Researcher: What surface does this minibinder cover? Its target is a MAE-28990/MAE-18760-like HEPN domain-containing protein from Bacillota.

Target sequence: MDIINEDYVSFYTDWFNGRDKAMDFLERCYEVPNGNFIPLRLANKLARVIIFSDFCMTHKRGNRSVQIFLWMALIESIEYIYFPDKDSQKVDKLSVILCFFRNYISTEDKDLLLQNLRRSISDDRFDKTKEINIDIIARILYSIRNEFAHGLDFHTSLFSDSNNDVWLETVKLKEFKKDGKEERHYEMSITHQQLRSIIIRSFINLIEEELLK

Starting binder: SEEEREIRAYLTQLEDRQLLMAFMDGIADALDPDNSPAEQQRGANTLKIGAGLFAEWLRNLSD

Computed backbone of the complex, before any changes:
């Protein structure tokens, strides 16, 4: 059994109501039940990536958008944990993120995300009553991730305000229609801390589900 | 380009936290209105290359 990293125990302590519960969770992963290494690999990667992403806030110009980029990359990496030999250019990253948001975010957390998302519609031809759903949240976060991955080829959609935990952003999603490209505007008011907590809880839900197999 | 190759060579020598800090410096340089356009572009290139290196690092974390 691999040695459990004390930094990971400390990380999971916040999410399992104390150190003893965090140790119990990690020991279940590290025992590799039925020869299944997936829980161990997921648990290590979650802790390692979140701790690493938090370190970016020690910079004098801390940038929460860098944390969001790293969190999206973490979710994308789930595919490589399950399929380590897969060619990275053949991974449909958006599909991985959509699957994660659909399947592992709790009902309570989905409700929180959706109540903090508003549509600002700039084109009257479109139905303003159309349902806002969890896929839209995933697509917004993926678009922010993509702007990072292509350099600063975007204008000001990054979270650059370092003086608050509240995120208010107008985000543009480009949607293709048969008759041309369509642009929709969304306002997202979830806080950075709320988003961080939702991602961690959802990733733990994935790990717990994997442990039951 | 030659600049991009220089930046990649520099960043690949850095360990995890040093790489993250260099990446954050790149963002600060790109957004600093007192920097020249060339300095701002170097910052933007640092961001682009650094984001690629982090994606590779995350992909290759197997434990």

Modeller: A largely helical face, where aromatic and aliphatic side chains are bordered by polar residues and loops. The binder lays its second and third helices across it. All the structures, and every gain, loss or neutral effect, are computational estimates rather than measurements.

Researcher: Does the substitution R59D hurt binding?

Modeller: Yes, it is predicted to, so the starting design stays. The binder's Arg59, in helix 3, rests against the target's Tyr80 and Ser88. Aspartate is shorter and oppositely charged, and either difference could matter, but its placement is too uncertain to say which contacts survive.

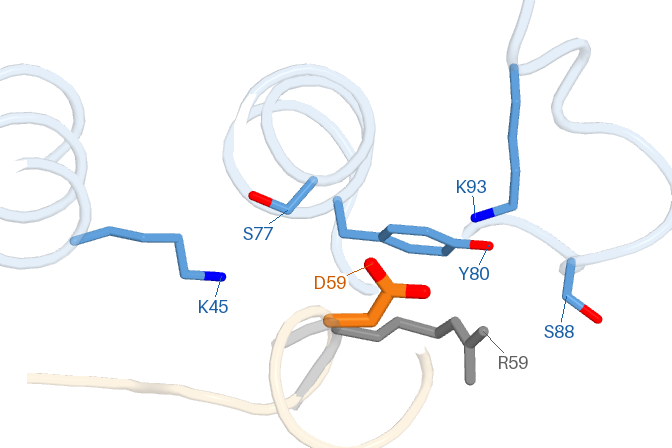
R59D, with the old side chain in gray, the new one in orange, and target residues including Tyr80 and Ser88 in blue. Only one of the repeated predictions is pictured each time, with dashes for its possible hydrogen bonds; the description keeps to bonds found in a majority of the models.

Researcher: I need a binder at least as good as the best design so far. Does L58I clear that bar?

Modeller: Yes, and it surpasses it in the predictions, so L58I is carried forward. In helix 3, either residue touches the target's Val49 and Ala73 and makes a backbone hydrogen bond to its Lys45. Isoleucine also reaches target Leu70, while binder Ala44 loses contact with target Leu152. Branching closer to the backbone may fit this hydrophobic patch better.

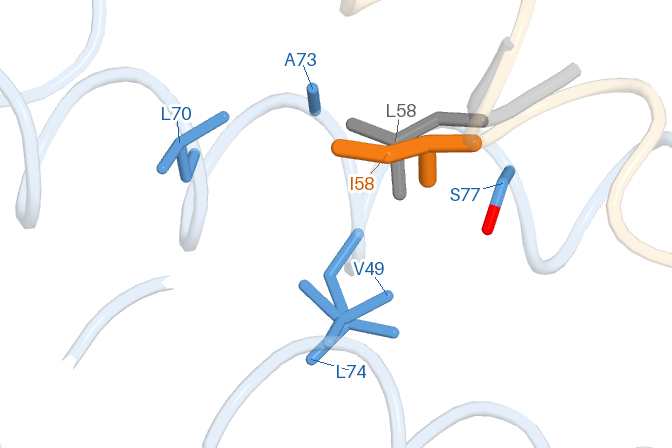
L58I beside the target's Val49, Leu70 and Ala73.

Researcher: Is L20F an improvement or a regression?

Modeller: A large predicted regression, and Leu20 stays. Both side chains reach from helix 2 to the target's Phe52, Phe55 and Cys56. The variant even adds contacts elsewhere, with target Lys45, Ala149 and Leu152, so the contacts don't explain the drop. The ring may be too bulky for a space that leucine already fills.

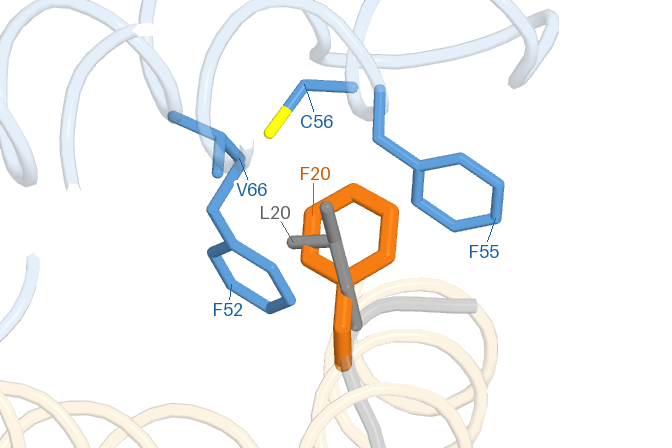
L20F with the target's Phe52, Phe55 and Cys56.

Researcher: Would R59F help or hurt the interaction?

Modeller: Hurt, as modelled, so it is dropped. Phenylalanine keeps arginine's contacts with the target's Tyr80 and Ser88 and adds its Glu76 and Ser77. These neighbours are largely polar, and may suit a flexible, positively charged side chain better than a nonpolar ring.

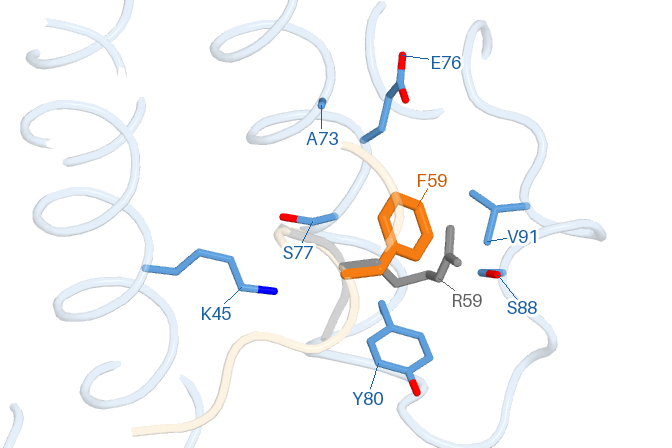
R59F near the target's Glu76, Ser77, Tyr80 and Ser88.

Researcher: Does L47V hurt binding?

Modeller: No, it is predicted to help greatly, and it joins L58I. In the best design so far, Leu47 of helix 3 meets the target's Phe148 and Phe154; valine keeps Phe148 and trades Phe154 for Leu152. Elsewhere, binder Phe54 gains target Phe69, binder Arg59 gains a backbone hydrogen bond to target Lys45, and binder Ile58 loses target Leu70. The smaller side chain may let the whole helix settle differently.

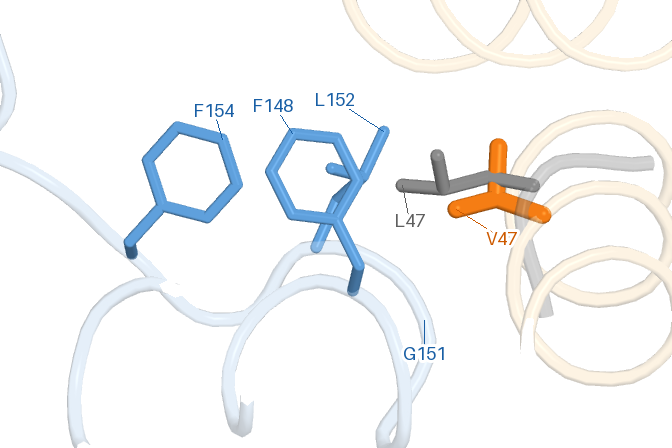
L47V beside the target's Phe148, Leu152 and Phe154.

Researcher: Does F54W at least match the best design so far?

Modeller: No, its computed binding falls far short, so Phe54 remains. Either ring extends from helix 3 to the target's Phe52, Phe69 and Leu70, but with tryptophan, binder Ile27 loses target Leu152. I infer a snug site where the larger ring disturbs the fit.

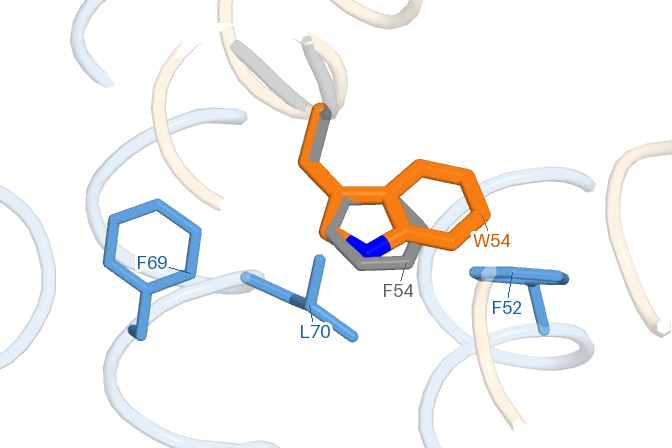
F54W among the target's Phe52, Phe69 and Leu70.

Researcher: Is L61M a step forward or back?

Modeller: Neither; it is predicted to perform on par, and leucine stays. Leu61, in the binder's closing loop, lies against the target's Lys45 and Arg48. Methionine adds target Val49, while binder Arg59 loses its backbone hydrogen bond. Either nonpolar chain seems adequate alongside these long basic residues.

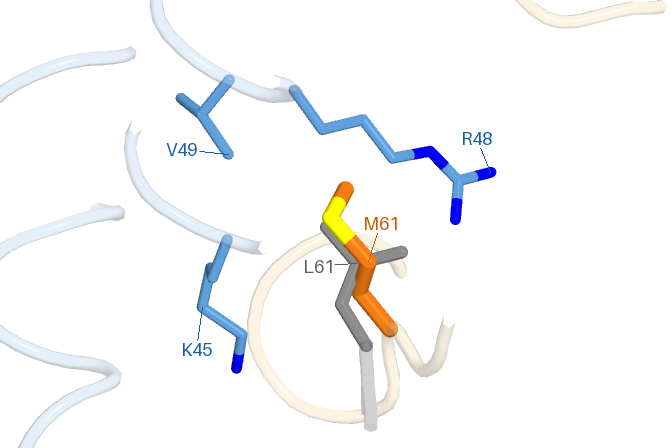
L61M with the target's Lys45, Arg48 and Val49.

Researcher: Would S62E help or hurt?

Modeller: Neither, really, by the predictions, so it isn't kept. In the same loop, serine only grazes the target's Arg41, and glutamate only brushes its Arg48. An opposite charge probably offers little at such a loose contact.

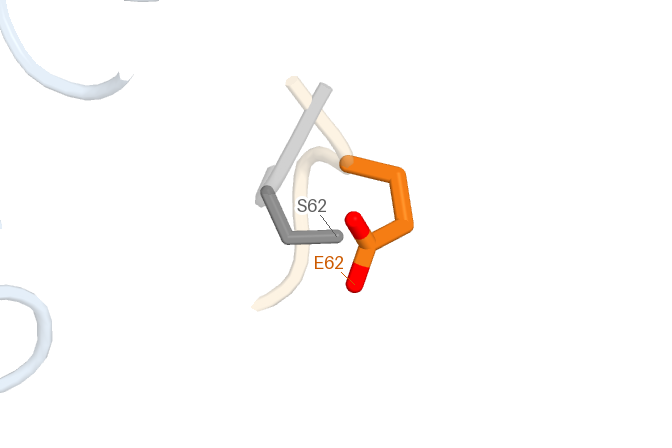
S62E, with no target residue near enough to be drawn.

Researcher: Does D16S weaken binding?

Modeller: No, predicted binding is essentially unchanged, and Asp16 stays. This helix 2 residue touches the target's Phe52 and forms a salt bridge with its Arg48. Serine keeps only the Phe52 contact. The bridge appears dispensable, perhaps because water competes well for both charges.

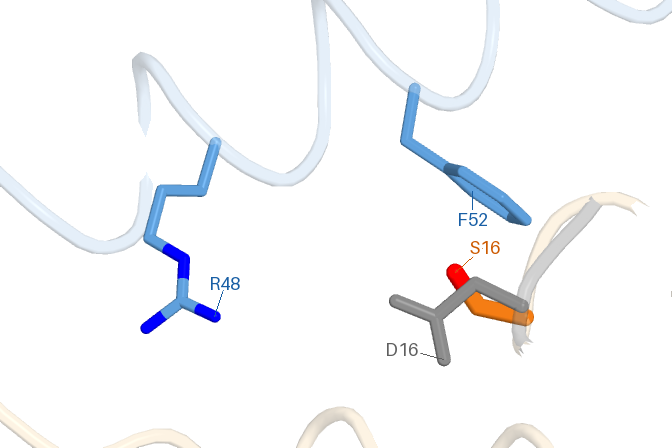
D16S beside the target's Arg48 and Phe52.

Researcher: Is K48R at least as good as the best design so far?

Modeller: Yes, it matches it in the predictions, without replacing it. Both residues lean from helix 3 against the target's His150. Each is long and positively charged, which plausibly makes them interchangeable here.

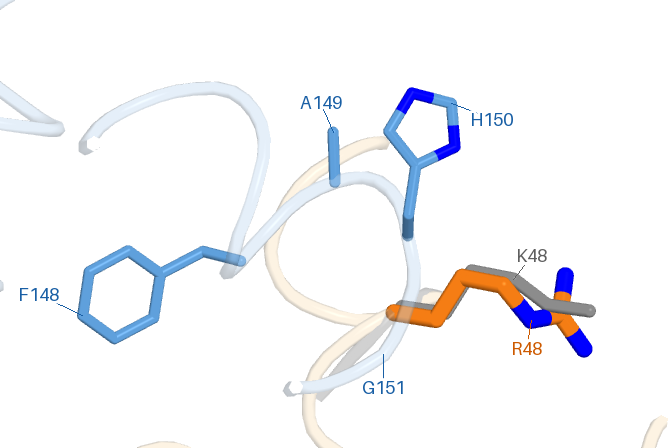
K48R near the target's Ala149, His150 and Gly151.

Researcher: Is R17E an improvement or a regression?

Modeller: Neither; modelled binding is on par, and Arg17 remains. Either side chain contacts the target's Phe55 from helix 2, suggesting that the carbon stem matters more than the charge. Elsewhere, binder Asp25 gains a salt bridge with target Arg61, and binder Arg59 loses its backbone hydrogen bond.

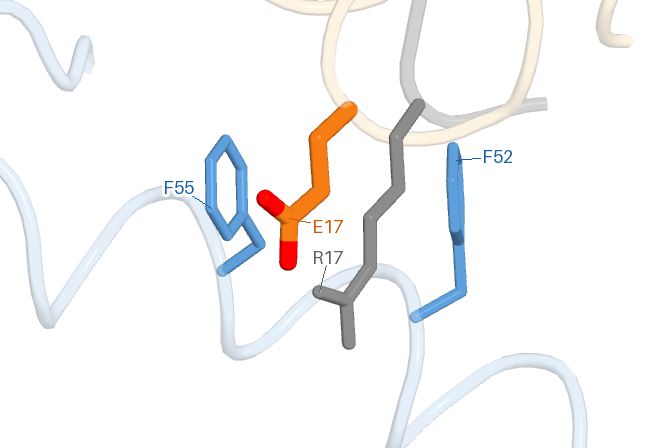
R17E with the target's Phe52 and Phe55.

Researcher: Would A55I help or hurt the interaction?

Modeller: Help, according to the predictions, and it is carried forward with L58I and L47V. Ala55, in helix 3, scarcely reaches the target's Ala73, whereas isoleucine sits against its Phe69. Helix 2 also gains contacts: binder Phe23 with target Phe69, binder Met24 with target Val66, and a salt bridge from binder Asp25 to target Arg61. The larger hydrophobic side chain probably fills space that alanine leaves open.

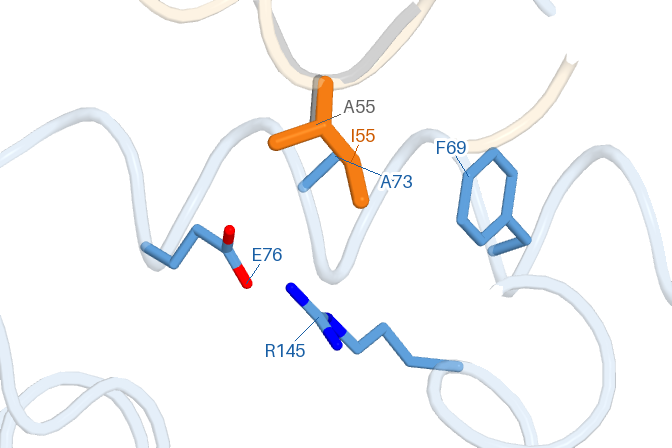
A55I beside the target's Phe69 and Ala73.

Researcher: Does A51E hurt binding?

Modeller: Yes, the predicted loss is large, so Ala51 stays. It sits in helix 3 against the target's Phe69 and Phe148. Glutamate keeps both, touches target Ala149, hydrogen bonds to that residue's backbone and forms a salt bridge with target Arg145. Binder Met24 gains target Asn63, but the helix 2 contacts that came with A55I disappear. Crowding a charge against aromatic rings likely costs more than the polar bonds repay.

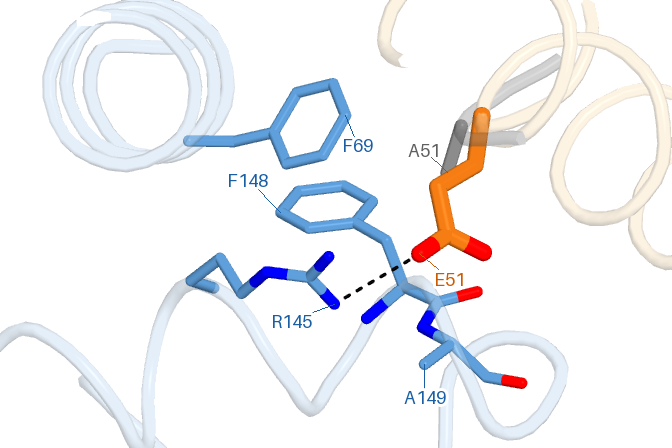
A51E among the target's Phe69, Arg145, Phe148 and Ala149.

Researcher: Does M24Q hold up against the best design so far?

Modeller: Yes, it is expected to bind about equally, and methionine stays. From helix 2, Met24 touches the target's Cys56, His59, Gly62 and Val66. Glutamine gives up Val66 but hydrogen bonds to the backbone of target Cys56 and Asn63, while binder Ile27 loses target Leu152. Polar gains may offset the nonpolar losses.

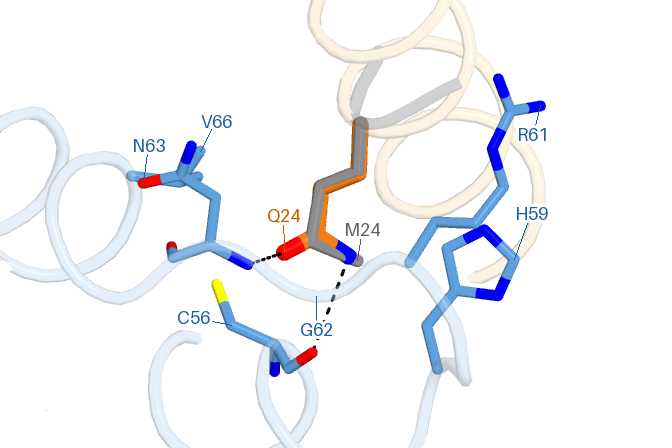
M24Q with the target's Cys56, His59, Asn63 and Val66.

Researcher: Is R59L an improvement or a regression?

Modeller: A predicted regression, so arginine is retained. Leucine keeps target Tyr80 and adds Ser77, but lacks the backbone hydrogen bond to target Lys45. Binder Phe23 and Ile27 also lose target Phe69 and Leu152, respectively. Together with the aspartate and phenylalanine trials, this suggests the site prefers arginine's reach and positive charge.

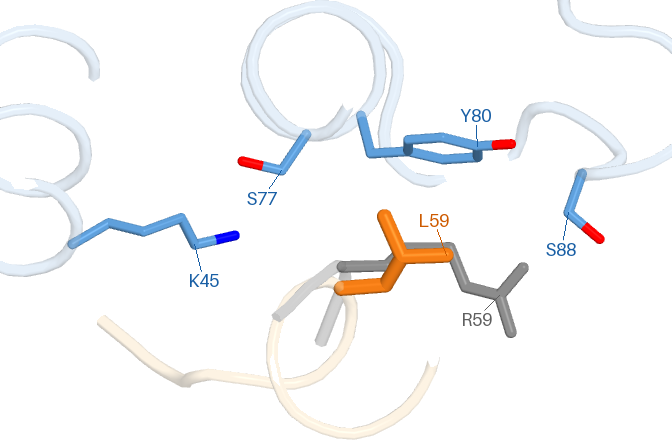
R59L near the target's Lys45, Ser77 and Tyr80.

Researcher: Which design ranks highest overall?

Modeller: The one combining L47V, A55I and L58I. It is predicted to bind far better than the start, and its interface is modelled with confidence.

Final sequence: SEEEREIRAYLTQLEDRQLLMAFMDGIADALDPDNSPAEQQRGANTVKIGAGLFIEWIRNLSD

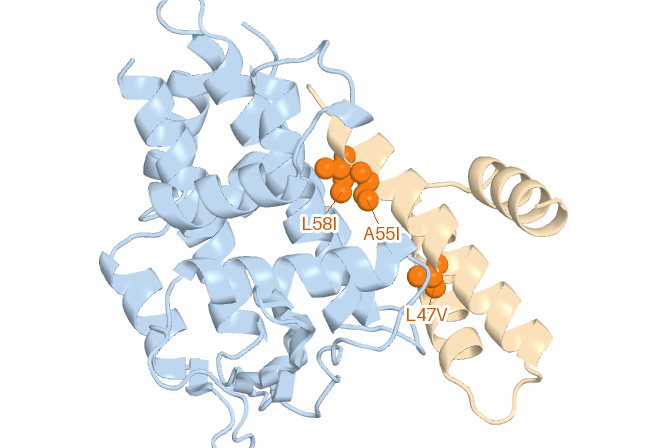
The whole final complex, with the target in pale blue, the binder in pale orange, and the side chains changed by L47V, A55I and L58I as orange spheres.

Researcher: So what does this target want from a binder?

Modeller: The predictions favor a hydrophobic face with carefully sized side chains. On binder helix 3, they favor valine at 47 against the target's Phe148 and Leu152, isoleucine at 55 against its Phe69, and isoleucine at 58 against its Val49 and Ala73. Binder Leu20, Ala51 and Phe54 meet the target's aromatic residues, and are expected to do far better than a larger ring at 20 or 54 or a glutamate at 51.

At the polar border, they favor arginine at binder position 59 over an acidic or hydrophobic replacement. Binder positions 16, 17, 24, 48, 61 and 62 tolerate the substitutions tried. Overall, the predictions favor filling open hydrophobic space while avoiding extra bulk or charge where the fit already looks close, even when that adds contacts.